# Substitutions in a minibinder against a DUF4867 protein

The target was a DUF4867 domain-containing protein from Eubacteriales.

Target sequence: MEQISVFDSRFAPYGQVLEGYDFAEICRVMEETTPCPEDGTVYVASVPELEALSVAAELRDRGFGGMPIQIGYCNGTNTRLSCLEYHRTSELDIAVSDMVLLVARQPEIVGGVLDTGCVKAFFVPKGTAVELYATTLHYAPAAVGRGFRMGCVLPRGTNGDAPKITPVGKEDRLLWGANKWVIASVNTDEAQQGAYVGIQGPAVDLMKG

Starting binder sequence: MEEVRVVRRDDDRVRLSYDGRPVDVRVTRPGFRAYRISGTRTSIFRLHPDGTVEHIRTARNRPA

The predicted pose of the binder on its target:
Amino acid sequence: MEQISVFDSRFAPYGQVLEGYDFAEICRVMEETTPCPEDGTVYVASVPELEALSVAAELRDRGFGGMPIQIGYCNGTNTRLSCLEYHRTSELDIAVSDMVLLVARQPEIVGGVLDTGCVKAFFVPKGTAVELYATTLHYAPAAVGRGFRMGCVLPRGTNGDAPKITPVGKEDRLLWGANKWVIASVNTDEAQQGAYVGIQGPAVDLMKG
Amino acid sequence: MEEVRVVRRDDDRVRLSYDGRPVDVRVTRPGFRAYRISGTRTSIFRLHPDGTVEHIRTARNRPA
Repeated sequence: MEQISVFDSRFAPYGQVLEGYDFAEICRVMEETTPCPEDGTVYVASVPELEALSVAAELRDRGFGGMPIQIGYCNGTNTRLSCLEYHRTSELDIAVSDMVLLVARQPEIVGGVLDTGCVKAFFVPKGTAVELYATTLHYAPAAVGRGFRMGCVLPRGTNGDAPKITPVGKEDRLLWGANKWVIASVNTDEAQQGAYVGIQGPAVDLMKG
Repeated sequence: MEEVRVVRRDDDRVRLSYDGRPVDVRVTRPGFRAYRISGTRTSIFRLHPDGTVEHIRTARNRPA
């Protein structure tokens, strides 16, 4: 699978590179105080130590227009695509290490199916942050080298318990948490836990080039 | 409420008690470590250089 630079113009439908922020303190805190698991991923939605940094106010005010935010992380060693998700809002992602974002677009879900041929891989160098638009399907990054650490900035409350609903519209079956919709591949942990299954096509694995 | 209590047995192993269930984790170096305690939960803990163990939080296995 080709890895496209996040600075390439082909990234524009998915998001944009953030400028005008100093991420050094987020990177330092994450490097010093967060684990990178040797297998799989770990996700923390809200880290008070990150949210107390001065850059957190900038991300709230200039990044999200004053909306209450959470700053957490996704760290791991995963190289395979199992699931994709989206939010009703943009997400800001901070590469604390080099990482690859595996992304698609919400309109590419057709008849409840996303073909893996739609998935693109964008390389994000350490120290770079991006906005992923609300319509951008994403999940954990894929590891380059020994693992990844990614800061995650979202509206506060994202990934809380899903509201209980009676599905009416076609995307209602994808609702998985507060501000979170998911689509999973067959034979994945997410599918076994009840996530909507709709990713089809050849497996996406960064280790297979 | 979920509760993790950490008990160190020796320099290369840490015993966790997750809601009263014991789990032994092999850890050989100080630092922040992650241990998957179930299909949905991971314990994050710190092994200090003096051998003490500090529980930091219980986190989810699945990303945002």

All structures here were modelled, so every effect on binding is a prediction rather than a measurement.

## 1. A34W/A64Y

A34W/A64Y ranked far below the starting design, which remained the baseline. Binder Ala34, on strand 4, had rested against target Pro35, and the binder's C-terminal Ala64 against target Tyr43. The variant could not be placed reliably. Aromatic rings may have crowded sites suited to methyl groups, although neither substitution was tested alone.

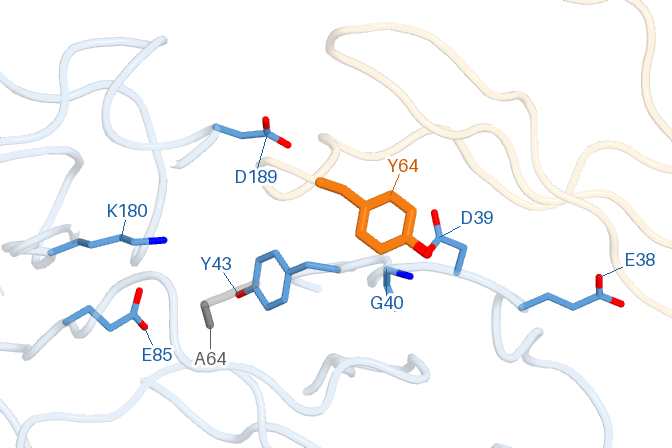
A64Y overlaid on the earlier pose, with the old side chain gray, the new one orange, and target residues including Tyr43, Glu85 and Lys180 blue. Dashes in these pictures mark polar contacts in a single prediction; some don't hold up in repeat predictions, and the text doesn't count them.

## 2. A34L/R57V/A59M

Predicted affinity decreased sharply with A34L/R57V/A59M. On binder strand 6, Arg57 had touched target Val44 and formed a salt bridge with target Glu49, while Ala59 only grazed the surface. Valine cannot form that bridge, and both alanines gave way to bulkier residues, but no dependable complex emerged to show what mattered.

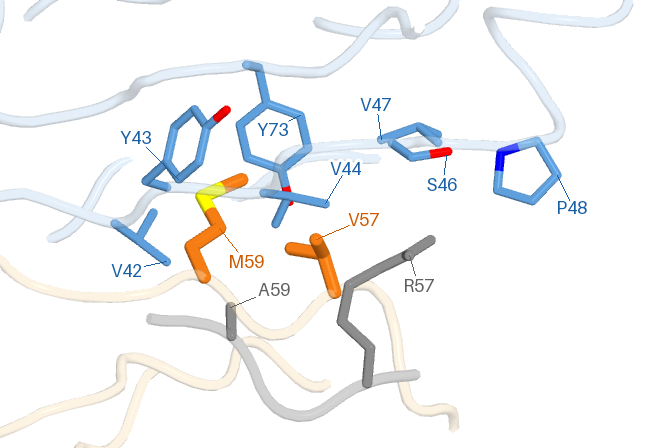
A59M and R57V overlaid on the earlier pose, near target Val42, Tyr43 and Val44.

## 3. R62H

R62H scored above the starting design and became the baseline. In the binder's tail, Arg62 had formed salt bridges with target Asp189 and Glu190. Histidine instead hydrogen-bonded to target Asp189 and lay against target Tyr139 and Glu190. A compact polar ring apparently suited this site well enough to outweigh both the lost bridges and a new close approach between the positive charges of binder Arg60 and target Lys180.

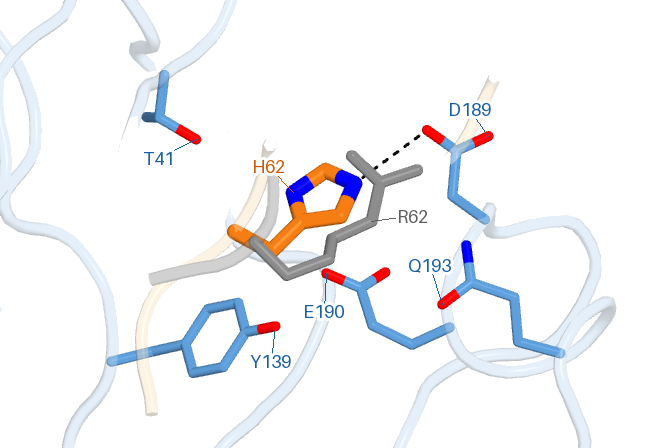
R62H beside target Tyr139, Asp189 and Glu190.

## 4. N61Y

With N61Y, computed binding went down steeply. Asn61, in the binder's tail, had made a backbone hydrogen bond to target Thr41, and the variant had no convincing position on the target. Tyrosine offers the same backbone groups, so its bulk or conformational preferences may have disturbed the tail's path.

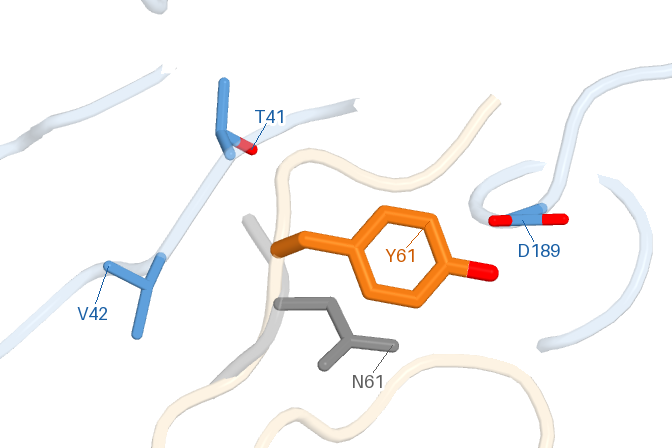
N61Y overlaid on the earlier pose, near target Thr41, Val42 and Asp189.

## 5. R60W

R60W was inferior to the baseline by the score. Binder Arg60, on strand 6, had paired backbone to backbone with target Tyr43 while touching target Asn159 and hydrogen-bonding to its backbone. Tryptophan kept the pairing but left Asn159 to lean on Tyr43. Binder His62 also lost its bond to target Asp189, and binder Pro63 its contact with Tyr43, suggesting that the large ring unsettled the tail.

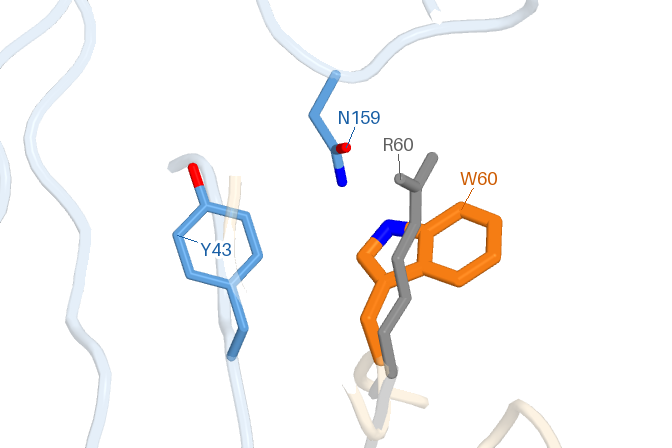
R60W with target Tyr43 and Asn159.

## 6. G39N/R57W

G39N/R57W scored far below the baseline. The binder's loop residue Gly39 had made a backbone hydrogen bond to target Gln193, while binder Arg57 met target Val44 and bonded to the backbone of target Ser46. Lost loop flexibility or the bulky indole could have been responsible, but the modelled complex was too uncertain to tell.

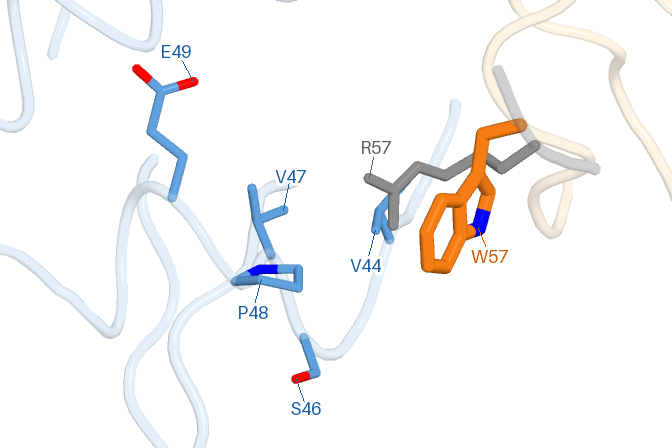
R57W near target Val44, Ser46 and Glu49.

## 7. P63M

P63M caused a large decrease in predicted affinity. Binder Pro63 had nestled among target Tyr43, Cys74, Tyr139 and Ala140, with a backbone hydrogen bond to target Lys180. Methionine yielded no trustworthy arrangement. Because it is also nonpolar, proline's compact shape and rigidity probably mattered beyond hydrophobicity alone.

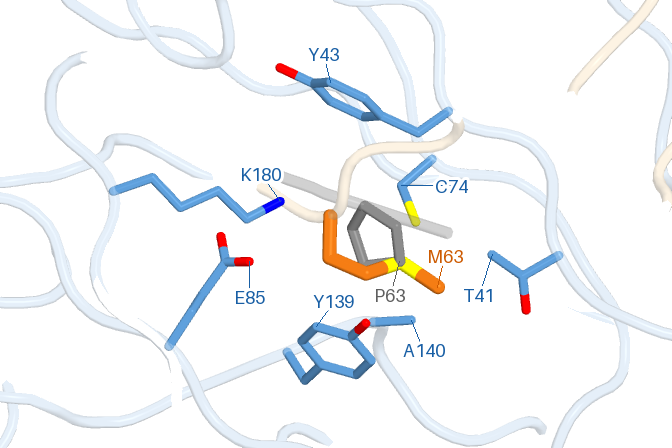
P63M with target Tyr43, Cys74, Tyr139 and Ala140.

## 8. F32Y/R33Y

Computed binding went up with F32Y/R33Y, and both substitutions joined the baseline. On binder strand 4, Tyr32 kept phenylalanine's contacts with target Thr33 and Pro35 and also reached target Glu32. Binder position 33 only brushed Pro35 before and after. A hydroxyl-bearing ring may suit this partly polar patch, but the gain cannot be assigned to either substitution alone.

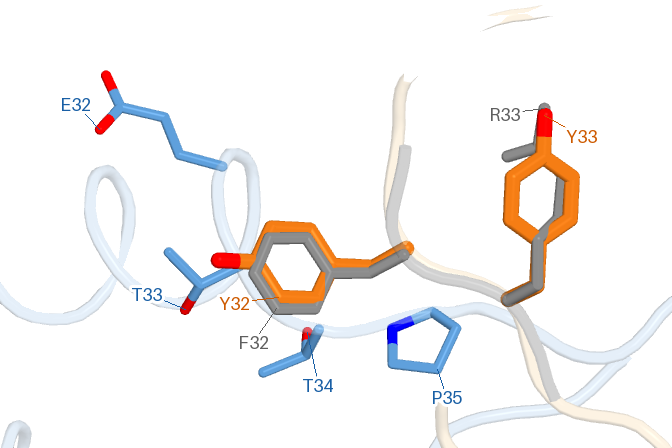
F32Y and R33Y beside target Glu32, Thr33 and Pro35.

## 9. P63E

The P63E variant ranked much lower than the baseline. Glutamate retained the backbone bond to target Lys180 but none of proline's packing. Binder Ile44, Arg60 and Asn61 also lost contacts with target Val42, Asn159 and Thr41, respectively. As with methionine, a flexible chain seemed a poor replacement for the ring, and burying a charge in that largely nonpolar pocket would be costly.

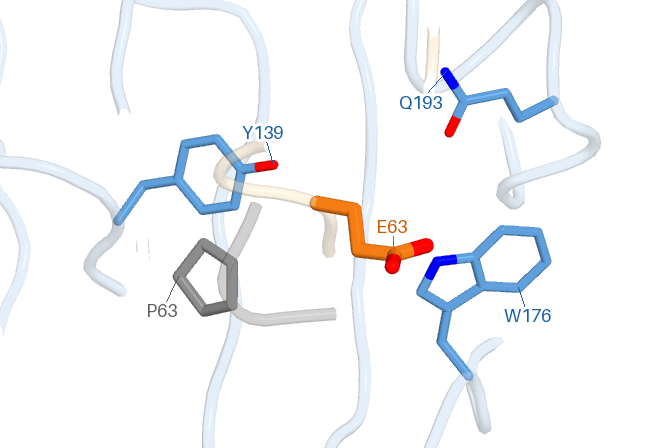
P63E near target Tyr139, Trp176 and Gln193, with the old binder overlaid on the new pose.

## 10. Y32T/R60Y/N61T

Predicted affinity decreased with Y32T/R60Y/N61T. Binder Thr32 still touched target Pro35 but no longer reached target Glu32 or Thr33. Binder Tyr60 and Thr61 preserved their predecessors' hydrogen bonds, although Tyr60 packed against target Tyr43 instead of Asn159, as tryptophan had. Either packing change might have contributed, and a new contact between binder Ala34 and target Val42 did not compensate.

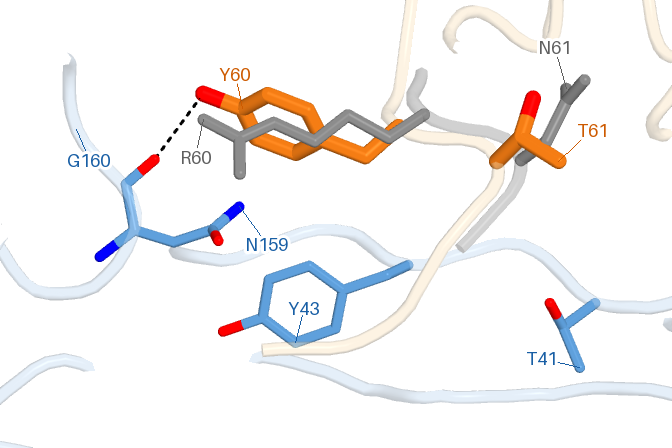
R60Y and N61T with target Thr41, Tyr43 and Asn159.

## 11. G39T/R57L

G39T/R57L scored below the baseline. Binder Thr39 hydrogen-bonded to target Gln193, as glycine's backbone had, and added contact with target Asp189, while binder Leu57 stayed against target Val44. Elsewhere, binder His62 gained a bond to Gln193, and binder Ile44 parted from target Val42. These mixed changes did not clearly explain the decline.

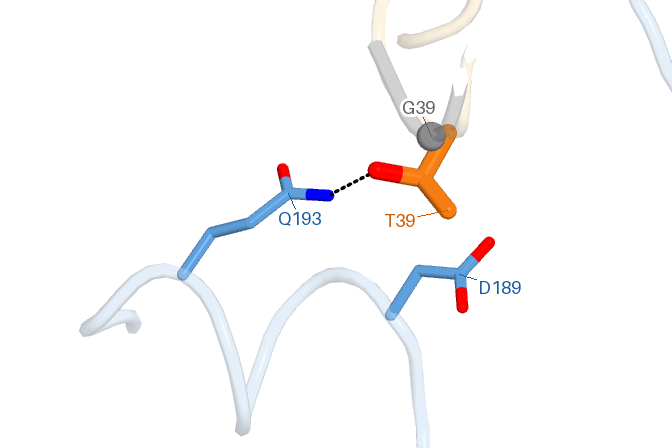
G39T beside target Asp189 and Gln193.

## 12. R36Y/R60S/A64F

By the score, R36Y/R60S/A64F was greatly inferior. Binder Arg36, on strand 4, had formed a salt bridge with target Asp189, binder Arg60 had reached target Asn159, and binder Ala64 had touched and backbone-bonded to target Tyr139. No reliable binding mode was found. The missing salt bridge and crowding at the terminus were plausible causes, though neither was isolated.

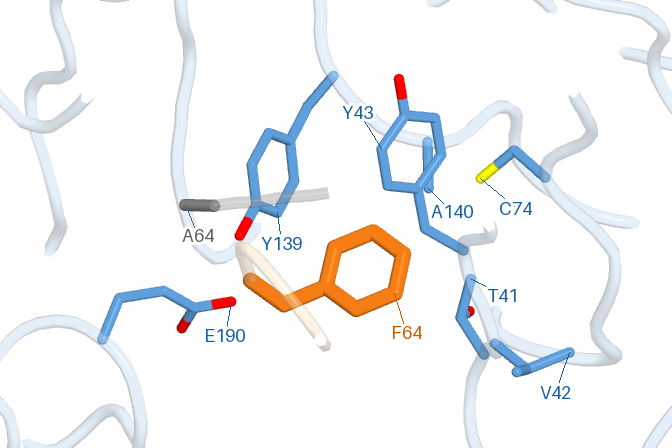
A64F near target Tyr43, Cys74 and Tyr139.

## 13. P22E/T40A/R60S

Predicted affinity increased with P22E/T40A/R60S, which became the baseline. Binder position 22, on strand 3, made no lasting target contact in either form, and loop residue Ala40 gave up most of threonine's contact with target Gln193. Binder Ser60 released target Asn159 but kept the backbone pairing with target Tyr43.

Meanwhile, binder His62 gained packing against target Trp176 and a hydrogen bond to Gln193, and binder Ala64 gained a backbone bond to target Glu85. Smaller side chains may have let the tail settle, although the credit belongs to the set. R60S also appeared in the preceding variant, so that decline probably involved its companions.

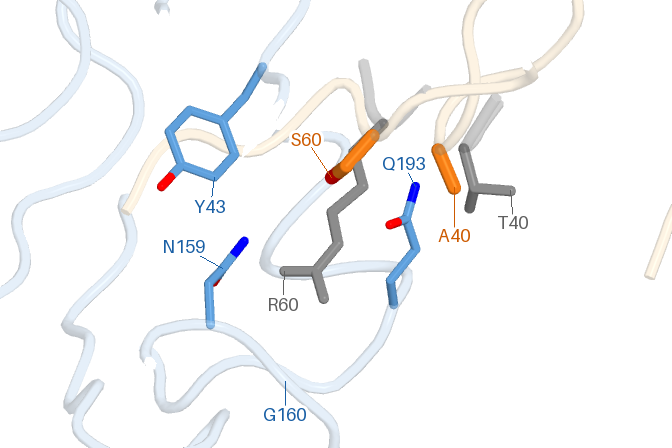
R60S and T40A with target Tyr43, Asn159 and Gln193.

## 14. Y18L

Y18L ranked lower than the baseline. Neither residue at this position on binder strand 2 steadily touched the target, and binder Arg57 and Ala64 even gained hydrogen bonds to target Ser46 and His87, respectively. The contacts did not account for the result, which might reflect an effect on the binder's own fold.

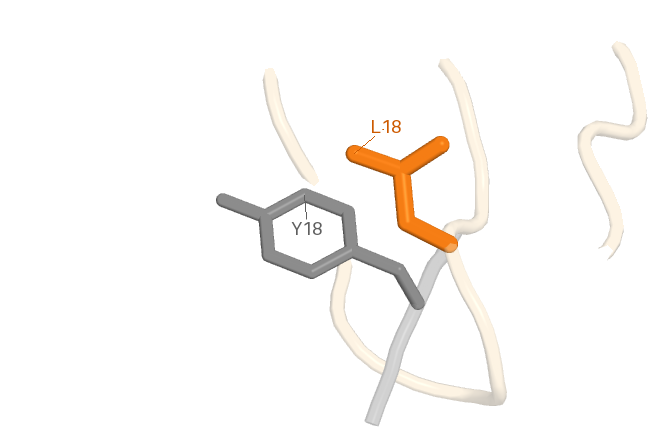
Y18L, with no target residue close enough to be drawn.

## 15. Y32V/G39A

Computed binding went down for Y32V/G39A. Binder Val32 kept contact with target Thr33 and Pro35 and added target Thr34. Binder Ala39 touched target Asp189 but lacked glycine's backbone bond to target Gln193. Losing that bond or the aromatic ring may have outweighed the new contacts.

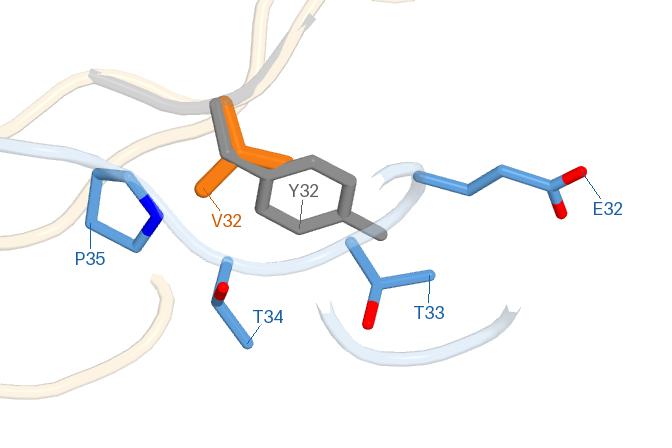
Y32V beside target Thr33, Thr34 and Pro35.

## 16. T42R/S60D/H62F

T42R/S60D/H62F ranked far below the baseline. Binder Thr42, on strand 5, had rested on target Val42, and binder Ser60 had paired with target Tyr43. Binder His62 had hydrogen-bonded to target Tyr139 and Gln193, which a phenylalanine ring cannot do. That loss or either new charge could have been harmful, but the variant's placement was too doubtful to distinguish them.

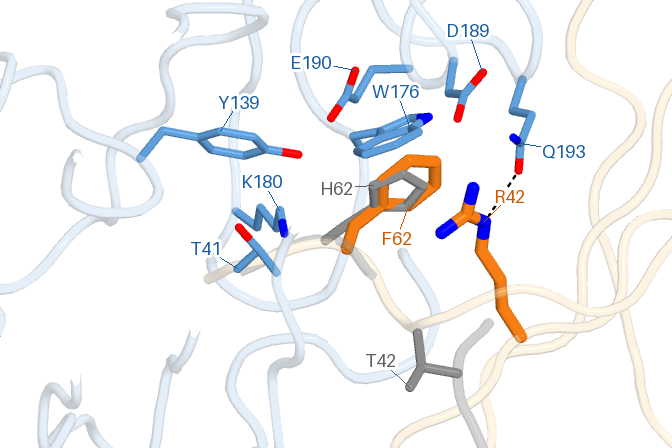
H62F and T42R with target residues including Thr41, Tyr139, Trp176 and Gln193.

## The final design and what the target favors

The best design carried P22E/F32Y/R33Y/T40A/R60S/R62H, accumulated from variants 3, 8 and 13. It ranked far above the start, and its interface was predicted with confidence.

Final binder sequence: MEEVRVVRRDDDRVRLSYDGREVDVRVTRPGYYAYRISGARTSIFRLHPDGTVEHIRTASNHPA

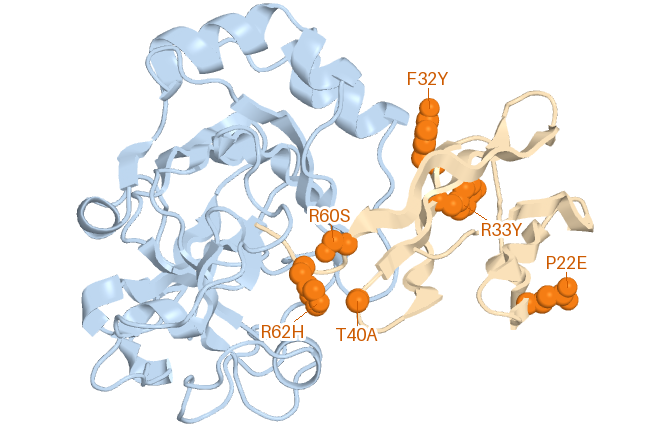
The whole final complex, with the target pale blue, the binder pale orange and side chains that differ from the start as orange spheres.

The predictions favored a binder whose last strand and tail followed target Thr41 and Tyr43 through backbone hydrogen bonds. The clearest preferences in the binder were proline at 63, in the pocket lined by target Tyr43 and Tyr139, and histidine at 62, combining packing with hydrogen bonding. Asparagine was much preferred to tyrosine at 61, and serine sufficed at 60 in the final combination.

Around that core, the favored binder covered target Pro35 and Val42 with aromatic Tyr32, small Ala34, and branched Thr42 and Ile44. It also kept Arg36 against target Asp189, Gly39 beside target Gln193 and Arg57 over target Val44, although support for these choices came only from contacts or combined substitutions. The predictions argued against replacing binder Pro63 with a flexible chain or putting large rings at binder positions 60 and 61, and more tentatively against enlarging binder Ala34, Gly39 or Ala64.